Side-chain effects at a minibinder interface with a Chlorobiales Roadblock/LAMTOR2 protein

The site on this Roadblock/LAMTOR2 domain-containing protein from Chlorobiales posed a mixed chemical problem. Its helical surface placed nonpolar side chains between charged ones, beside loops bearing serine, aspartate and arginine. A binder had to cover the nonpolar groups while compensating the polar ones for any water it displaced.

Target sequence: MATSNPVLSEKLKEFFTNLRKEVPDIMGLALVSSDGRIIEHDWRAQDMEPDKVGAIASTLLGFGKKTIEILSTGKFLQVLLQSTDATIGVYSAGPRLVLIVSMKQSGNVGILNLQSRKKAAEISVLFQNEEV

Starting minibinder, 74 residues: DEEIDREVSKLSGGDPSESAVRRLIIDHMRDINKDNGGKISEERLKKNLDVAAEIADVDKADELFQLFLRIIRQ

A model of the two together, with the target as the first chain:
């Protein structure tokens, strides 16, 4: 169930389309709430419950933020995970929203991070006064 | 809170490593609850905690969840 606001839902789909254009190696995208609900997605994790994917993204972001805070190594940017097949980026889109992006392992990680953080910031602004 | 640390240590059998991980989970859950204004269902909170426990590879997730509920109900 995406947002009940049809203008917001359409704008989110546009954001995902634009992010895919700027980072063509992306394999999957999801915007999730911090409580683990999927807001919008085109993710290929078909063996996993959508709410589990959402909870995973929220947990990874939360642990990442706490880790940077504990280690006192500056401002949190993102969480990156890498496997033989994929790079997965997790980005804050405001206090209640998390953007998770899967990209081919061969893709450019610098471009992924740059464009995904930019898009997450845009999404954060879009939802500033909206209920999720 | 020193009370939270005592309860987490008790749940972890006094092991400092397990205690630190379980405390990280508690803090994460408190942030989720706070960021959503306390309006998250108990079912969804439990789902988030279970995933966090799975990622962190700790047992006794049900007991940790009951501790979390006590913390946010005070």
């Amino acid at each position: 169930m995406a947002t009940s606001n049809p203008v917001l839902s359409e704008k989110l789909k546009e954001f995902f389309t634009n992010l895919r254009k700027e980072v063509p190696d992306i394999m999957g995208l999801a915007l999730v709430s911090s409580d683990g609900r999927i807001i919008e997605h085109d993710w290929r994790a078909q063996d996993m419950e959508p709410d589990k994917v959402g909870a995973i993204a929220s947990t990874l972001l939360g642990f990442g933020k706490k880790t940077i805070e504990i280690l006192s190594t500056g401002k949190f940017l993102q969480v990156l995970l890498q496997s033989t097949d994929a790079t997965i980026g997790v980005y804050s889109a405001g206090p209640r929203l998390v953007l998770i992006v899967s990209m081919k392992q061969s893709g450019n990680v610098g471009i992924l991070n740059l464009q995904s953080r930019k898009k997450a910031a845009e999404i954060s602004v879009l939802f500033q006064n909206e209920e999720v | 809170d020193e009370e939270i640390d005592r309860e987490v240590s008790k749940l972890s059998g006094g092991d400092p490593s397990e205690s630190a991980v379980r405390r990280l989970i508690i803090d994460h859950m408190r942030d989720i609850n706070k960021d959503n204004g306390g309006k998250i269902s108990e079912e969804r909170l439990k789902k988030n905690l279970d995933v966090a426990a799975e990622i962190a590879d700790v047992d006794k997730a049900d007991e940790l969840f009951q501790l979390f509920l006590r913390i946010i109900r005070q």

The binder faced the site mainly with helices 2 and 3. Each variant was made from, and compared with, the best design up to that point, termed the parent sequence. All structures and effects reported here were computed, not measured.

Variant 1. V51F replaced a helix 3 valine that lay against target Ala55 and Ile56. The variant's affinity was estimated to be lower than that of the parent sequence, which was retained. No reliable binding geometry emerged, so the ring's contacts were unknown. Phenylalanine may have been too large to fit against the target helix.

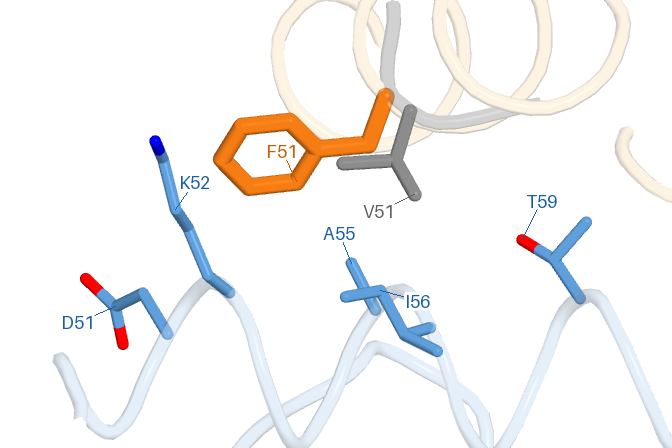
V51F is shown with the old side chain in gray, the new one in orange, and target Asp51, Lys52, Ala55, Ile56 and Thr59 in blue. These views use one predicted model apiece and draw its polar contacts as dashes; the text goes by what most predictions agree on, which may be fewer bonds.

Variant 2. V21A shortened a helix 2 residue that had no consistent contact with the target. Upon this mutation, the complex was predicted to form more readily, and V21A was carried forward. Ala21 also lacked a steady partner, so contacts did not explain the gain. Alanine's greater preference for helices may have contributed.

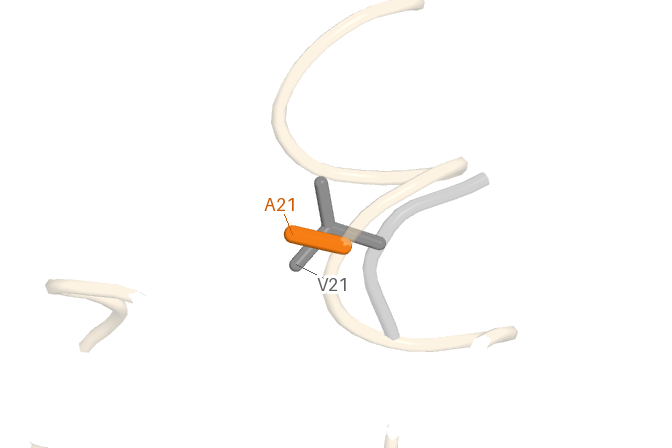
V21A is shown with no target residue near enough to be drawn.

Variant 3. V51F was introduced again, now alongside Ala21, replacing the valine that met target Ala55 and Ile56. The modelled interface was far worse than that of the parent sequence, and valine was kept. Once more the binder could not be placed with confidence. Losses in both backgrounds suggested limited room at this position.

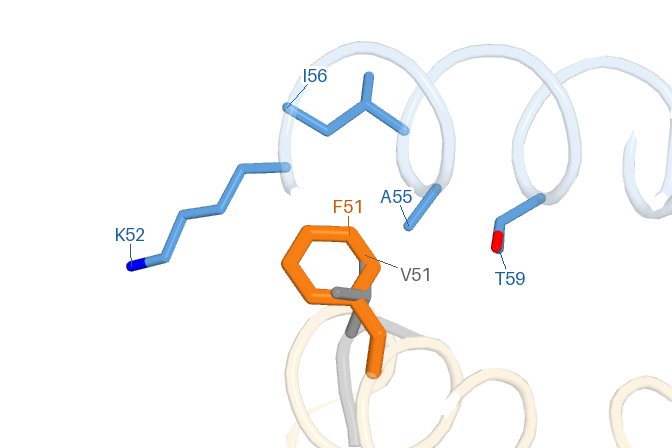
V51F is shown beside target Lys52, Ala55, Ile56 and Thr59.

Variant 4. D35N and N48Q were combined. Binder Asp35, in helix 2, grazed target Pro95 and Arg96, while binder Asn48, in helix 3, rested on target Asp35 and hydrogen-bonded to its backbone. Estimated affinity stayed close to that of the parent sequence, and neither mutation was kept. The new Asn35 contacted target Pro95. Gln48 lay against target Ala55 and hydrogen-bonded to its backbone and to Ser58 and Thr59, while binder Arg44 lost its packing against target Asp35. The longer amide appeared to exchange one set of polar partners for another.

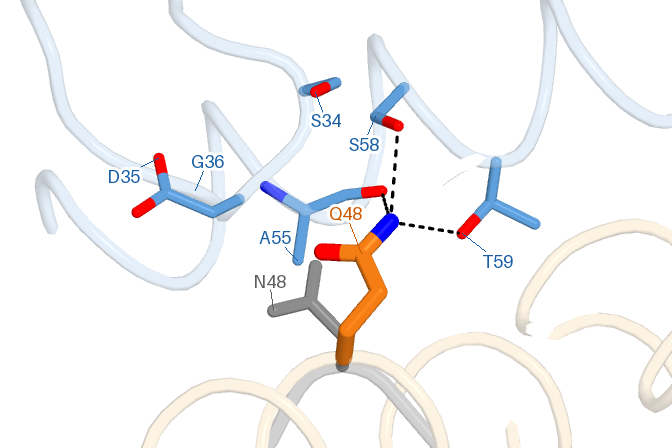
N48Q is shown among target Ser34, Asp35, Gly36, Ala55, Ser58 and Thr59.

Variant 5. I25F and E54K altered a helix 2 isoleucine touching target Phe63 and a helix 3 glutamate salt-bridged to target Lys52. With both mutations, the complex was predicted to form less readily, and the pair was discarded. The geometry was too uncertain to assign contacts. Repulsion between the lysines or crowding between the rings could have been responsible, but the two effects were not separated.

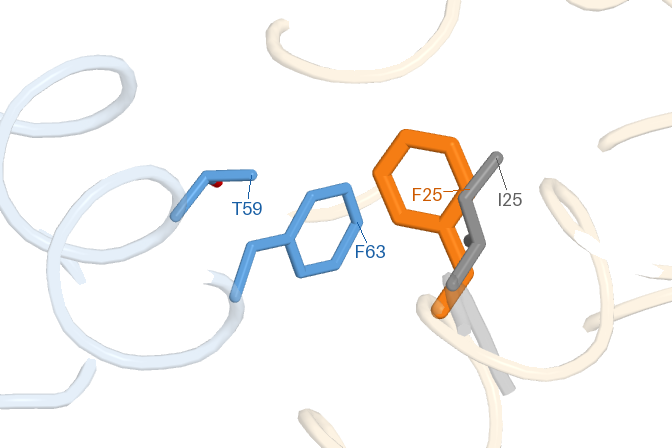
I25F is shown near target Thr59 and Phe63.

Variant 6. I40V removed one carbon from a binder loop residue that leaned on target Asp35. The computed interface was far better than that of the parent sequence, and the mutation was adopted. Val40 touched the same aspartate, leaving the large gain unexplained by contacts. The smaller branched side chain may have let the two loops settle together more comfortably.

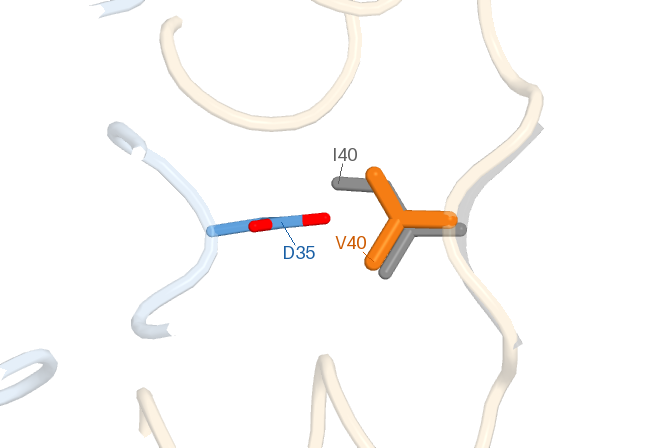
I40V is shown next to target Asp35.

Variant 7. I25V shortened the isoleucine against target Phe63, and K47F replaced a helix 3 lysine salt-bridged to target Asp51. Affinity was estimated to be higher than that of the parent sequence, and both mutations were carried forward. Val25 only brushed Phe63, whereas Phe47 spread across target Asp51, Lys52 and Ala55. Relative to the parent, binder Arg44 gained a hydrogen bond to the target Asp35 backbone, and binder Ile55 and Ala56 gained packing against Phe63. Broader coverage of the target helix plausibly outweighed the lost salt bridge, although neither mutation could be credited alone.

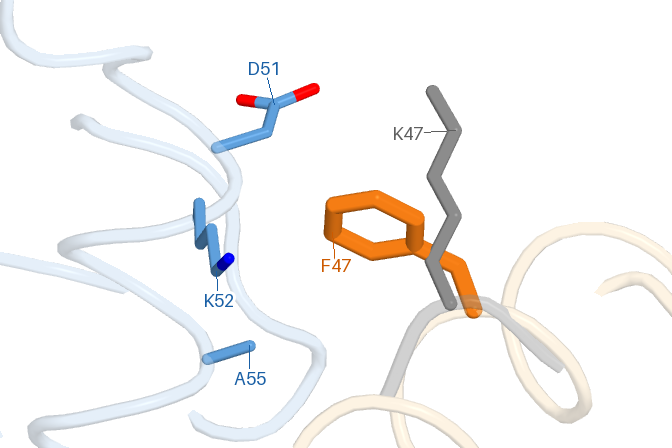
K47F is shown with target Asp51, Lys52 and Ala55.

Variant 8. D27E lengthened a helix 2 aspartate that touched and formed a salt bridge with target Lys66. I55W, made with it, enlarged a helix 3 residue seated on target Ile56, Thr59 and Phe63. The complex was predicted to form much less readily, and both were dropped. Glu27 still touched Lys66 but lacked the salt bridge, and Trp55 kept Ile56 and Thr59 while exchanging Phe63 for target Leu60. Binder His28 lost its hydrogen bond to Thr59. These losses probably outweighed new contacts from binder Asp35 to target Pro95 and from binder Arg44 to target Asp51, with each mutation's share unresolved.

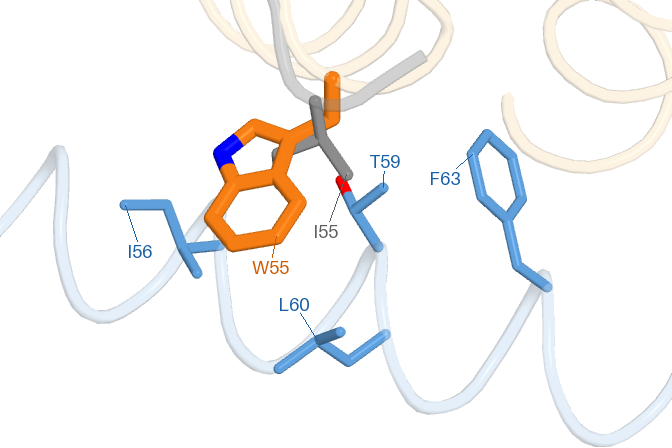
I55W is shown beside target Ile56, Thr59, Leu60 and Phe63.

Variant 9. L24M replaced a helix 2 leucine lying against target Phe63 and Lys66. The modelled interface was about as good as that of the parent sequence, which was retained. Met24 kept both partners, although binder His28 lost its packing against Phe63. A flexible nonpolar side chain of similar size appeared able to stand in for leucine.

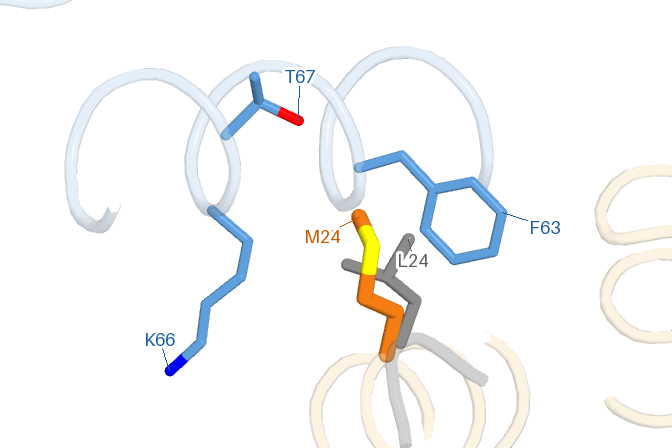
L24M is shown near target Phe63, Lys66 and Thr67.

Variant 10. I32V trimmed a helix 2 residue in contact with target Asp35. The variant's estimated affinity was close to that of the parent sequence, and isoleucine stayed. Val32 preserved the contact, suggesting that the extra carbon mattered little here.

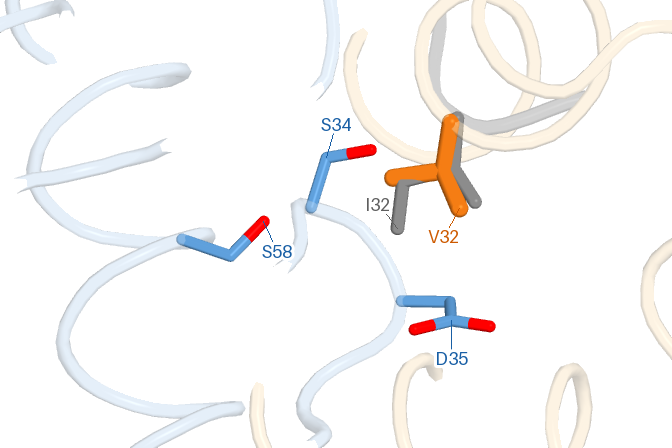
I32V is shown with target Ser34, Asp35 and Ser58.

Variant 11. N36D placed a negative charge at a helix 2 position where asparagine hydrogen-bonded to target Ser34 and rested against Arg96. Upon this mutation, the complex was predicted to form far less readily, and asparagine was kept. Asp36 lost the hydrogen bond and scarcely reached Arg96, while binder His28 no longer packed against target Phe63. The site may have needed the amide's hydrogen-bond donor, or disfavored another carboxylate near target Asp35. A nearby arginine did not ensure a salt bridge.

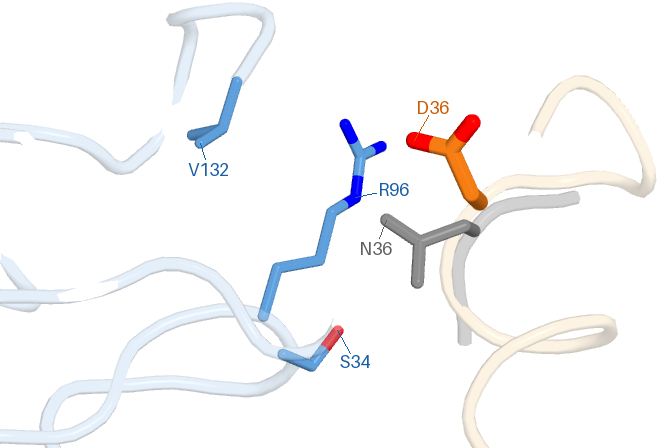
N36D is shown among target Ser34, Arg96 and Val132.

Variant 12. A52V enlarged a helix 3 alanine that made only glancing contact with target Thr59 and Phe63. The computed interface was much worse than that of the parent sequence, and the mutation was discarded. Val52 packed against both residues, but binder His28 lost its Phe63 contact and switched its hydrogen bond from Thr59 to target Ser58. Binder Phe47 also lost target Ala55. The added bulk seemed to act as a wedge, making its own contacts at the expense of others.

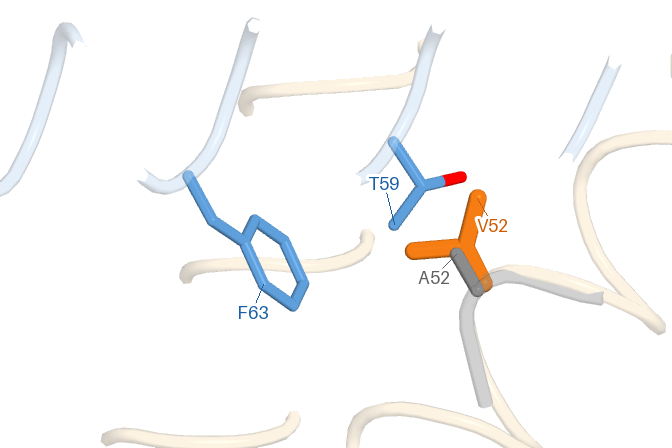
A52V is shown beside target Thr59 and Phe63.

Variant 13. N48S shortened the asparagine that both packed against target Asp35 and hydrogen-bonded to its backbone. Affinity was estimated to be far lower than that of the parent sequence, so Asn48 remained. Ser48 kept the hydrogen bond but not the packing, and binder Arg44 lost its own bond to that backbone. Serine was probably too small to support this arrangement or to reach the alternative partners that glutamine had found.

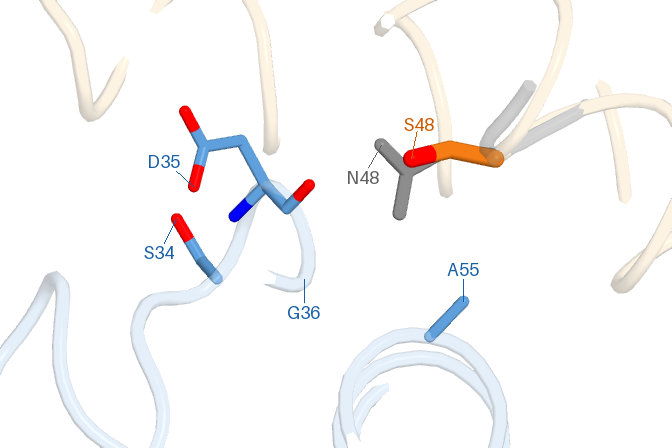
N48S is shown with target Ser34, Asp35, Gly36 and Ala55.

Variant 14. R44F replaced a helix 3 arginine that lay against target Asp35 and Arg37, hydrogen-bonded to the Asp35 backbone and formed a salt bridge with target Asp51. With phenylalanine, the complex was predicted to form much less readily, and arginine was retained. Phe44 touched only Arg37. Binder Phe47 and Asn48 also lost packing against target Ala55 and Asp35, respectively. Arginine likely tied the target's loop and helix to the binder through polar bonds that a phenyl ring could not supply.

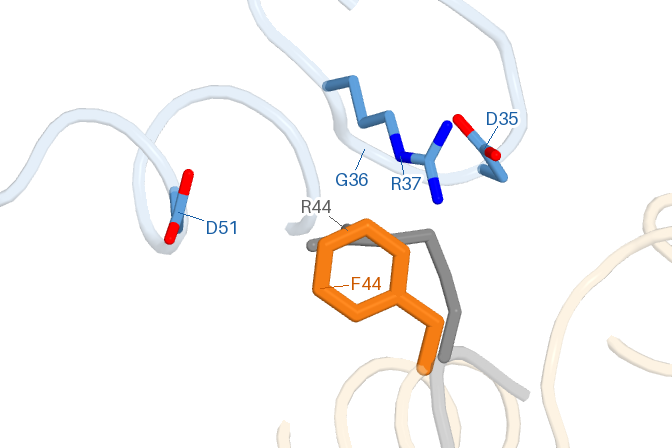
R44F is shown among target Asp35, Gly36, Arg37 and Asp51.

Variant 15. S9R changed a helix 1 serine with no persistent target contact. The modelled interface was about equal to that of the parent sequence, and the mutation was not adopted. Arg9 likewise found no lasting partner, consistent with a position outside the binding face.

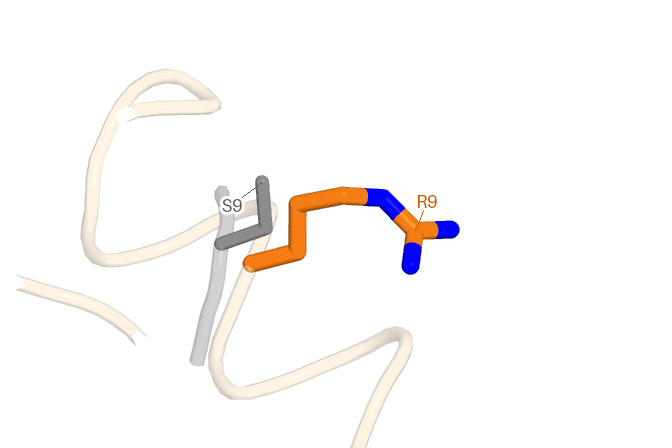
S9R is shown with no target residue close enough to appear.

Variant 16. V40R put a long, positively charged side chain in place of the loop valine resting on target Asp35. The variant's affinity was estimated to be far below that of the parent sequence, and valine stayed. Arg40 kept the contact, formed a salt bridge with Asp35 and hydrogen-bonded to the backbone of target Val132, but it also approached the positive target Arg37. Binder Arg44 gained a salt bridge to Asp35 while losing its packing against Arg37, and binder Phe47 lost target Ala55. Repulsion and disturbed packing apparently cost more than the new bonds returned. With isoleucine also inferior to valine, the position seemed to favor compactness.

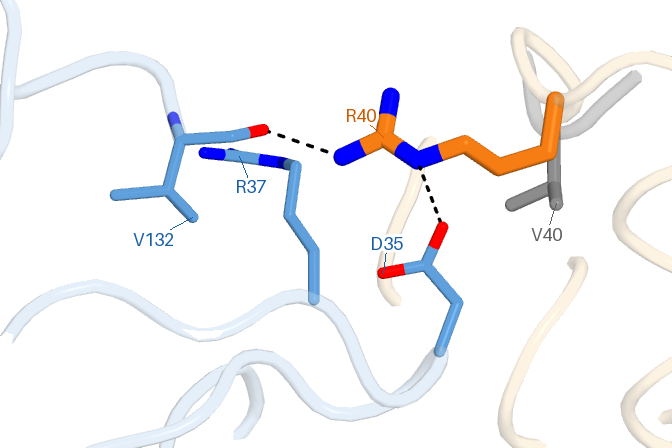
V40R is shown near target Asp35, Arg37 and Val132.

Variant 17. L24M, at the leucine touching target Phe63 and Lys66, was paired with A53I, at a helix 3 alanine without a steady target partner. The complex was predicted to form about as readily as with the parent sequence, and neither mutation was kept. Met24 retained both contacts, Ile53 made no lasting ones, and binder Val25 gained packing against Phe63. Methionine again seemed tolerated, and the extra contact brought no evident benefit.

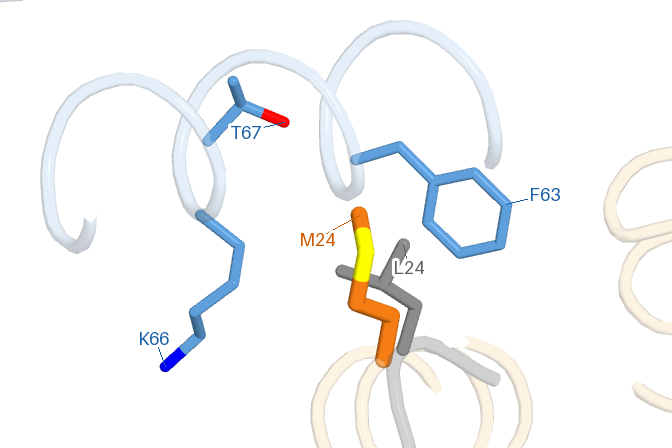
L24M is shown alongside target Phe63, Lys66 and Thr67.

The best design overall was variant 7, which carried V21A, I25V, I40V and K47F. It was predicted to bind far better than the starting design, and its interface was modelled with confidence.

Final sequence: DEEIDREVSKLSGGDPSESAARRLVIDHMRDINKDNGGKVSEERLKFNLDVAAEIADVDKADELFQLFLRIIRQ

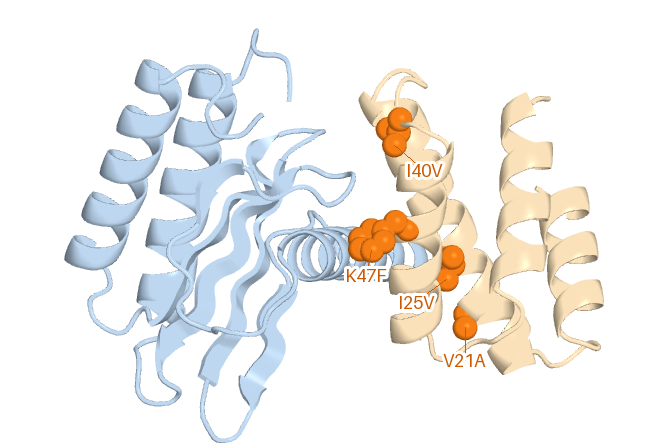
The whole final complex is shown with the target in pale blue, the binder in pale orange, and the side chains changed by V21A, I25V, I40V and K47F as orange spheres.

At the target loop around Ser34 and Asp35, the predictions favored well-placed hydrogen bonds flanked by modest nonpolar side chains. On the binder, this meant a neutral amide at position 36 for Ser34, asparagine at 48 for the Asp35 backbone, and arginine at 44 to reach both that backbone and target Asp51. Glutamine at 48 was tolerated in a double mutant. Valine was preferred at 40, and either isoleucine or valine served at 32.

Along the target helix, the predictions favored close nonpolar coverage by binder Val51, Ile55 and Ala56, with leucine or methionine at 24 and a small residue at 52. Phe47 was favored together with Val25. In the best design, binder His28 hydrogen-bonded to target Thr59 and lay against Phe63, while binder Asp27 and Glu54 paired with target Lys66 and Lys52, respectively. Outside the contact surface, alanine was preferred to valine at binder position 21.

The predictions disfavored added bulk at binder positions 51 and 52, aspartate at 36, arginine at 40, phenylalanine at 44 and serine at 48, as well as I25F with E54K and D27E with I55W. Overall, they favored preserving the interactions of binder His28, Arg44, Phe47 and Asn48 over adding new contacts that displaced them.